Engineer: The target is a Rieske domain-containing protein from Pseudomonadota.

Target sequence: MARHYVCDRRDIAENGMATFDLTGGASILLLRVDDQVYACDGVCPHQEVRLEDGLFDGEVLTCHQHMWQWNVATGEPVGLAECPLNVYKVDMEGEAIYVDPDMKL

Starting nanobody, numbered sequentially along the chain: QLQLVESGGGLVQPGGSLRLSCEASGFTLSDFNVYWYRQAPGKQRELVAFIIANGQKLYADSVKGRFTISRDNAKNTVYLQMNSLRPEDTAIYYCAKRREGGNPNLLYWGKGTPVTVSS

Co-folded model of the target and the binder:
């Protein structure tokens, strides 16, 4: 298993999110709150839409298509979403952010 | 005790307008995300609009351009302005927020306010 360097924390706006396509084809969304970074699938598990086009409030990610919501720390549904979102372990070394797409939480 | 109380529902003709109110008591509403859900007869409850603490808003495609969510901090109230109403908007409308204690992925729901759009 190999972790991928994705970006620096400062490359993600406060309370923002950005999608990265990793070697091997995984699409990973990074989400930032203060010094904390979360990682999840970049594509909605309900529909094939980009989750970065939704709304992140610092805890909850909402997909714009059918308004499904998840807690980004756990991947658990909020409200009425019918399946979890895959979330991944984030390793940080200083500002550098690494994700292994095989290390789901 | 914390409460969310919806009001403003009723019977309206197609093409008409209603303004729903969600008044909070026991906490400062502007510190929280506030959600409007609806449940049509025989259907699952669905999220139609919400406003987060910083004022950003999101709307379901089915109501975009017709519904507007807003906040009045002086009245500790969130509104849902519903214009160009259609029979498909007939539902019980619920105000909700995330719980502060316990499991924050669960929502605290108001009692609901019924809206009927009919000729």
């Amino acid at each position: 298993m190999a972790r991928h360097y994705v970006c620096d924390r400062r490359d993600i706006a406060e309370n923002g999110m950005a999608t990265f396509d990793l070697t091997g084809g995984a699409s990973i969304l990074l989400l930032r709150v203060d010094d904390q970074v979360y990682a999840c699938d970049g594509v909605c598990p309900h529909q094939e839409v980009r989750l970065e086009d939704g709304l992140f409030d610092g805890e909850v990610l909402t997909c714009h298509q059918h308004m499904w919501q998840w807690n980004v720390a756990t991947g658990e549904p909020v409200g009425l979403a019918e399946c979890p979102l895959n979330v991944y372990k984030v390793d940080m070394e200083g500002e550098a952010i690494y994700v292994d797409p095989d290390m789901k939480l | 005790q914390l409460q969310l109380v919806e009001s403003g529902g009723g019977l309206v003709q197609p093409g008409g307008s209603l303004r729903l109110s969600c008044e909070a008591s026991g906490f400062t509403l502007s510190d929280f995300n506030v959600y409007w859900y609806r449940q049509a007869p025989g259907k699952q409850r669905e999220l139609v609009a919400f406003i987060i603490a910083n004022g950003q808003k999101l709307y379901a495609d089915s109501v975009k351009g017709r519904f507007t969510i807003s906040r009045d901090n002086a009245k500790n109230t969130v509104y849902l302005q519903m214009n160009s109403l259609r029979p498909e908007d007939t539902a019980i409308y619920y105000c909700a927020k995330r719980r502060e204690g316990g499991n924050p992925n669960l929502l605290y729901w108001g009692k609901g306010t019924p809206v009927t759009v009919s000729s």

Analyst: All structures and changes in binding here are computed predictions rather than measurements.

Engineer: The binder's L107, in CDR3, rests against target G79. What would you anticipate from L107Y?

Analyst: Essentially no change in predicted binding, so the starting design remains the current lead. The tyrosine only grazes target Q69. Elsewhere, the binder gains contacts with target G54, H64 and M67 but loses others with E59, V60 and L80, which may even out.

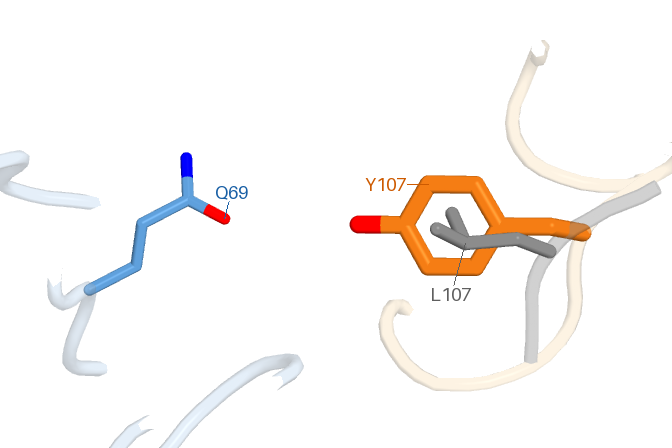
L107Y near target Q69, with the old side chain gray, the new one orange and target residues blue. Each close-up shows one of several predicted models, with close polar atoms joined by dashes; the description keeps to bonds found in a majority of the models.

Engineer: N105 in CDR3 hydrogen-bonds to target N71 and E76 and touches V78. Does N105S weaken or strengthen the modelled association?

Analyst: It is predicted to weaken it. The variant's pose is uncertain, but serine may be too short to reach asparagine's partners.

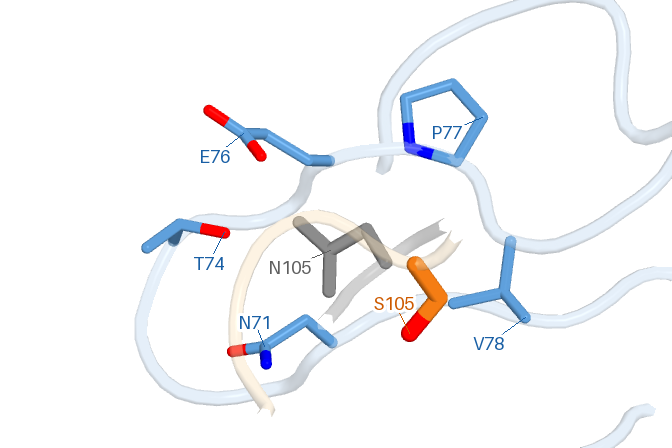
N105S with target N71, E76 and V78.

Engineer: Y35 in CDR1 just brushes target Q69. Does Y35W reduce predicted affinity?

Analyst: Yes, computed affinity decreases. No reliable pose emerges, so it is only a guess that the larger ring lacks room.

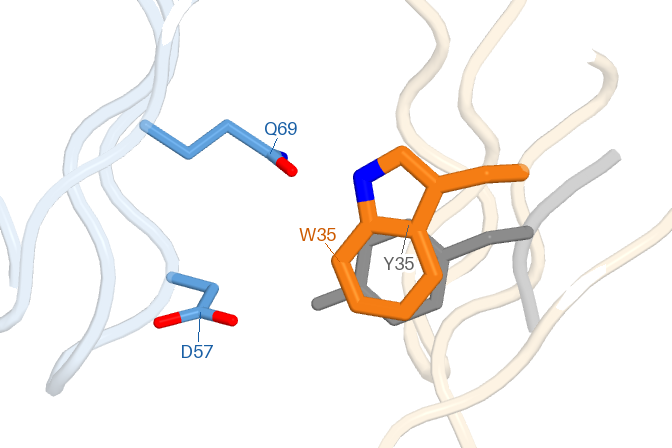
Y35W with target D57 and Q69.

Engineer: E100 in CDR3 has no consistent contact with the target. Would ordering E100L give me a better binder?

Analyst: Yes, a far better one by prediction, and it becomes the current lead. Leucine packs against target D57, binder R98 gains a salt bridge to that same residue, and binder P104 meets target V78. Contacts with target L80 and E76 drop away. Removing a negative charge near the target's acidic D57 and E59 probably relieves repulsion, while leucine adds packing surface.

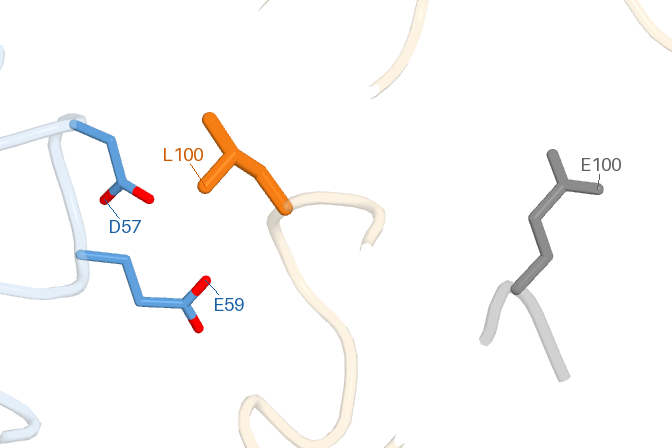
E100L with target D57 and E59.

Engineer: With that leucine against target D57, is L100S an upgrade over the current lead?

Analyst: No, it's a large predicted downgrade. Serine finds no lasting contact, and the binder's new R98 salt bridge and P104 packing disappear. Since serine is uncharged too, removing the acid seems insufficient, and a longer side chain may matter.

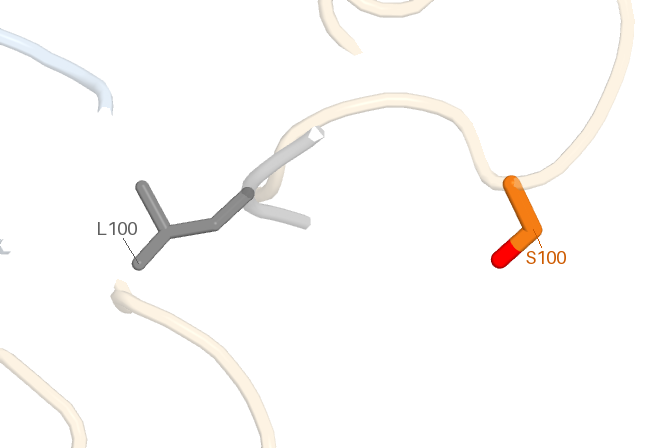
L100S, with no target residue near enough to show.

Engineer: L58 in CDR2 now nestles among target G54, L55, T62, H64 and M67. What would you expect from L58M?

Analyst: A steep decline in predicted binding, with no dependable pose. Methionine is also hydrophobic, so this site may need leucine's branched shape.

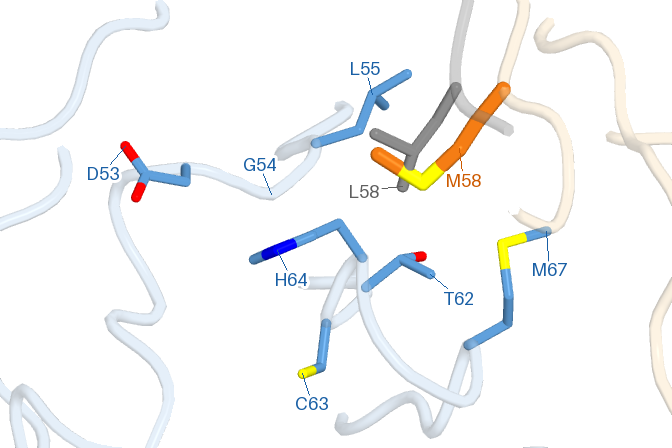
L58M among target G54, L55, T62, H64 and M67.

Engineer: In the current lead, N105 touches target V78 and hydrogen-bonds to the backbone of G79. Does N105E strengthen or weaken the predicted association?

Analyst: It weakens it in the model. Glutamate merely skims target P77. Its side chain cannot donate a hydrogen bond as asparagine's can, which may account for the loss.

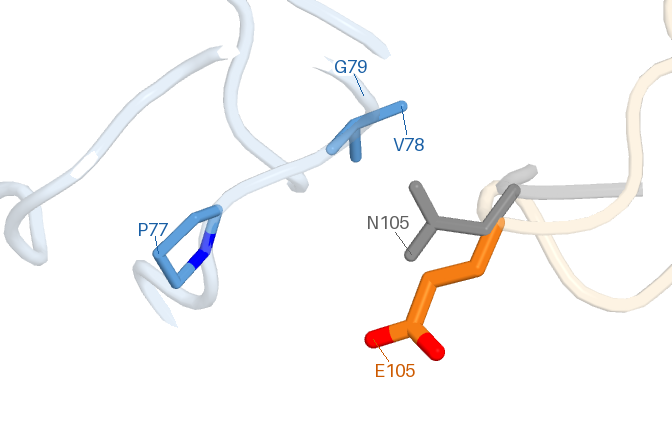
N105E with target P77, V78 and G79.

Engineer: I52 in CDR2 lies against target L55 and D57. Does I52M lower computed affinity?

Analyst: Yes, predicted affinity falls sharply. The new contacts are uncertain, but a longer, more flexible chain may fit poorly where compact isoleucine sits.

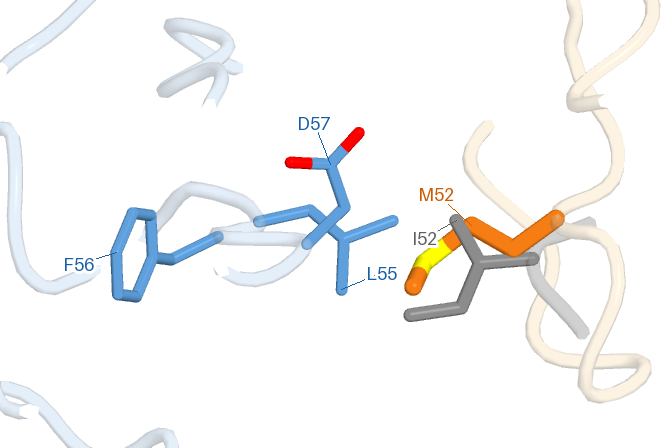
I52M with target L55, F56 and D57.

Engineer: Back to binder L58, in its niche around target L55, T62 and M67. Would L58T give me a better binder?

Analyst: No, it is predicted to be much worse, and its placement is unresolved. Threonine is shorter and more polar, so it probably leaves that niche underfilled.

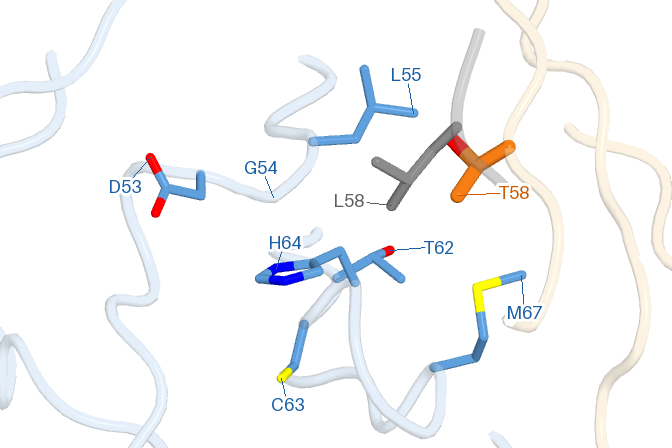
L58T among target G54, L55, T62, H64 and M67.

Engineer: P104 in CDR3 sits on target V60 and V78. Is P104L an upgrade?

Analyst: No, it's a sideways move in the predictions, so proline stays. Leucine keeps both contacts and also reaches target N71. Either nonpolar residue seems adequate against these valines.

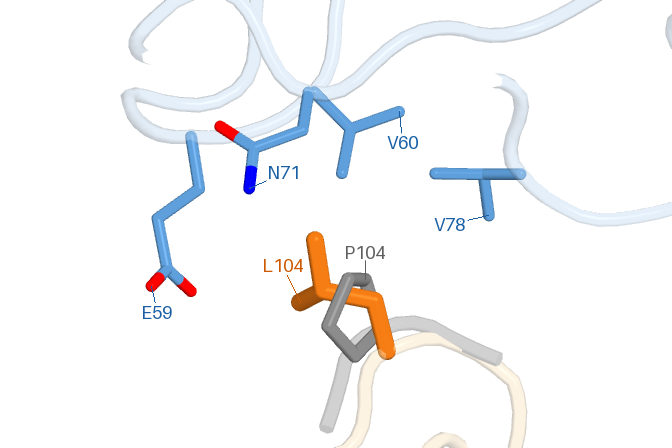
P104L with target V60, N71 and V78.

Engineer: N33 in CDR1 hydrogen-bonds to target D57. What do you anticipate for N33Y?

Analyst: A decline in modelled binding. Tyrosine still hydrogen-bonds to target D57 and packs against it too. Binder Q56 loses target L55, while binder Y37 regains target L80. These contacts don't clearly explain the decline.

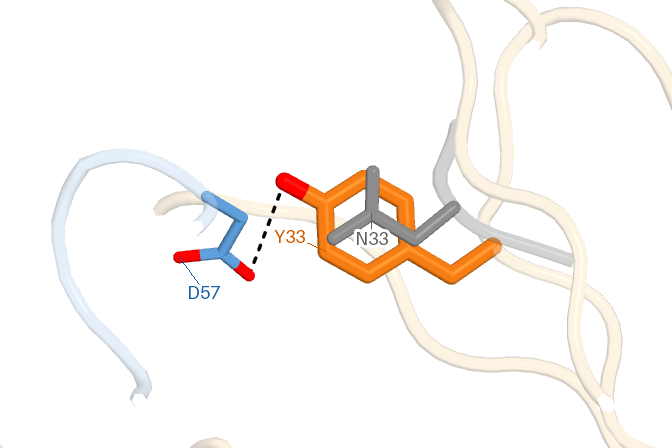
N33Y with target D57.

Engineer: L106 in CDR3 makes no stable contact with the target. Does L106D weaken or strengthen the computed association?

Analyst: It is predicted to strengthen it, making E100L/L106D the current lead. Aspartate has no regular partner on the target either, so direct contacts don't account for the gain.

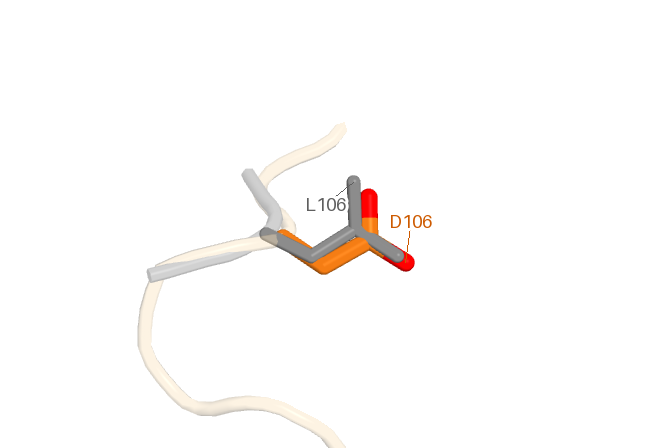
L106D, with no target residue near enough to show.

Engineer: Binder L58 still contacts target G54, L55, T62, H64 and M67. Does L58V reduce expected affinity?

Analyst: Yes, predicted affinity drops greatly, and no trustworthy pose results. Valine is branched and nonpolar but shorter. Together with methionine and threonine, it suggests that both leucine's reach and its shape matter.

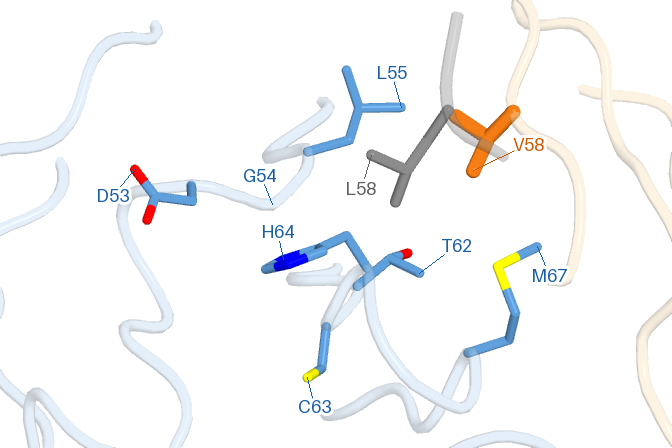
L58V among target G54, L55, T62, H64 and M67.

Engineer: Binder L100 now leans on target D57 and E59. Would ordering L100K get me a better binder?

Analyst: No, the prediction is an equivalent one, so leucine stays. Lysine holds no persistent contact, and binder G101 loses its backbone hydrogen bond to target E59. Attraction to the acidic patch may compensate, something neither serine nor glutamate offers.

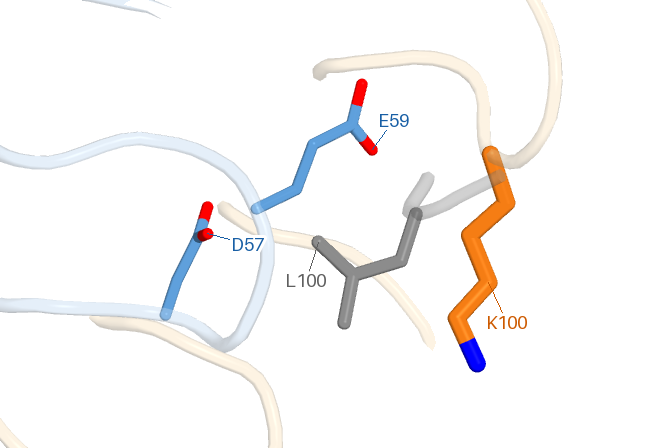
L100K with target D57 and E59.

Engineer: Binder N105 still touches target V78 and bonds to the backbone of G79. Is N105I an upgrade?

Analyst: No, it's a major computed downgrade. Isoleucine hardly reaches target V78, binder D61 loses its hydrogen bonds to target H64, and binder L58 loses target G54. As with serine and glutamate, the likely problem is losing a well-placed amide.

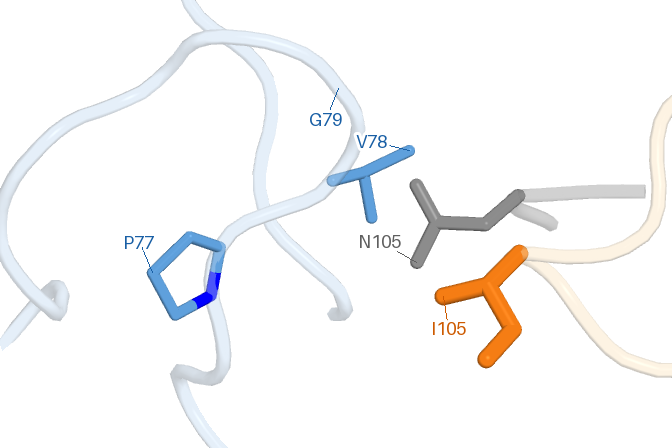
N105I with target P77, V78 and G79.

Engineer: Q56 in CDR2 rests on target L55. What outcome would you expect from Q56R?

Analyst: About the same predicted binding, so glutamine stays. Arginine also rests on target L55, perhaps through the hydrocarbon stem that both side chains have.

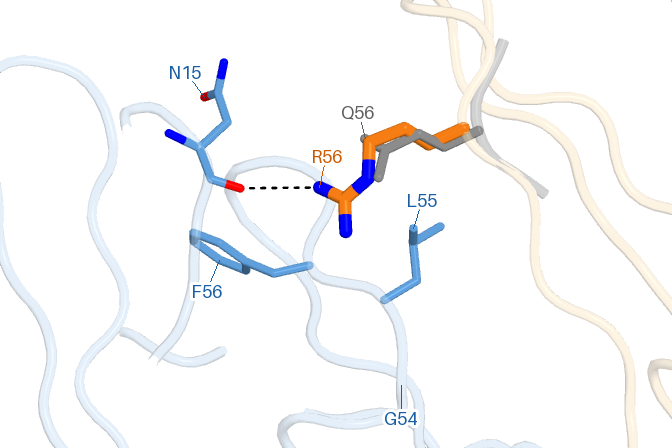
Q56R with target G54, L55 and F56.

Engineer: K57 in CDR2 only grazes target L55. Does K57I weaken or strengthen the modelled association?

Analyst: It strengthens it in the prediction, and K57I/E100L/L106D becomes the current lead. Isoleucine's contact with target L55 is just as faint, so the contacts offer no explanation. It might steady the strand carrying binder L58.

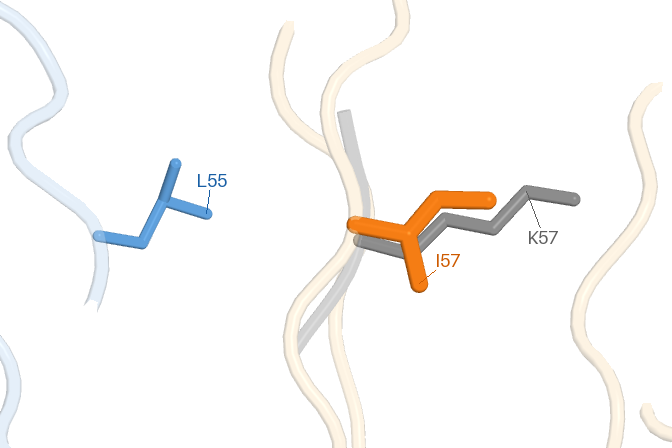
K57I with target L55.

Engineer: Binder I52 still packs against target L55 and D57. Does I52V reduce predicted affinity?

Analyst: No, computed affinity holds steady, and the current lead is unchanged. Valine keeps both contacts, suggesting that isoleucine's extra carbon is dispensable.

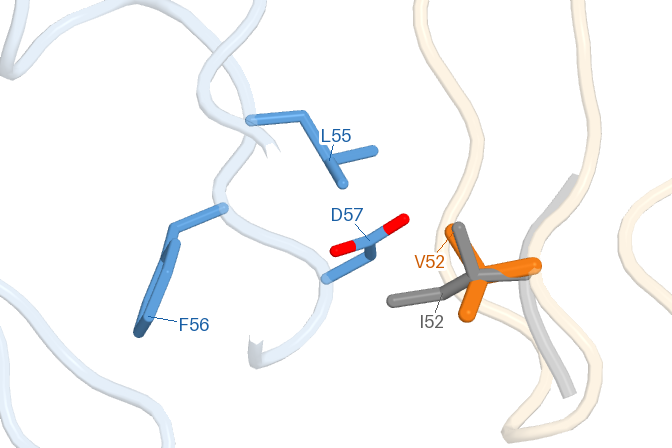
I52V with target L55, F56 and D57.

Engineer: For that same isoleucine against target L55 and D57, would I52T give me a better binder?

Analyst: No, it is predicted to be worse. Threonine keeps target L55 but loses D57. It resembles valine with a hydroxyl replacing a methyl, so, taken with methionine, the position seems to favor a compact, nonpolar side chain.

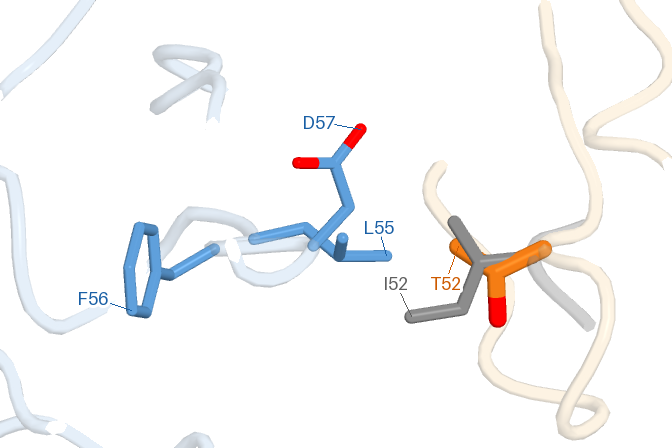
I52T with target L55, F56 and D57.

Engineer: Which variant comes out best overall?

Analyst: K57I/E100L/L106D, which is predicted to bind far better than the start, with moderate confidence in its modelled interface.

Its sequence: QLQLVESGGGLVQPGGSLRLSCEASGFTLSDFNVYWYRQAPGKQRELVAFIIANGQILYADSVKGRFTISRDNAKNTVYLQMNSLRPEDTAIYYCAKRRLGGNPNDLYWGKGTPVTVSS

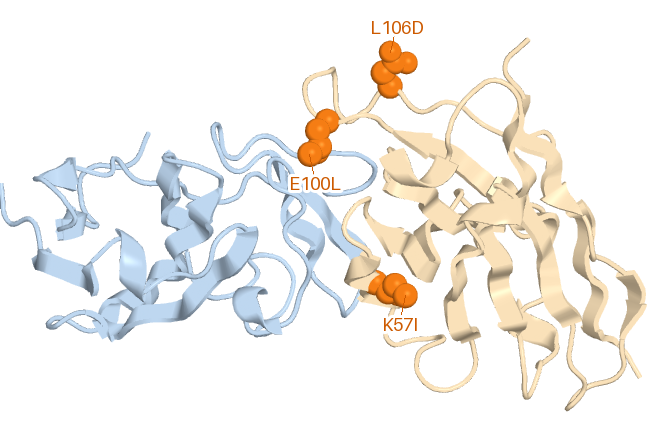
The final complex, with the target pale blue, the binder pale orange and the side chains of K57I/E100L/L106D as orange spheres.

Engineer: What does this target want from a binder?

Analyst: The predictions favor closely fitted hydrophobic side chains over target L55, T62 and M67, a patch covered by binder L47, F50, I52 and L58. Binder position 58 favors leucine over every alternative tried, and position 52 accepts isoleucine or valine. Nearby, binder D61 hydrogen-bonds to target H64, though no swap tests it.

The target's acidic D57 and E59 meet binder N33, R98, L100 and the backbone of G101, with leucine or lysine favored at 100. Around target V60, V78 and G79, the predictions favor proline or leucine at binder position 104 and asparagine at 105. Binder I57 and D106 also help, for reasons the contacts don't reveal.

In the binder, the predictions argue against glutamate or serine at 100, methionine or threonine at 52, tyrosine at 33, tryptophan at 35, and giving up L58 or N105.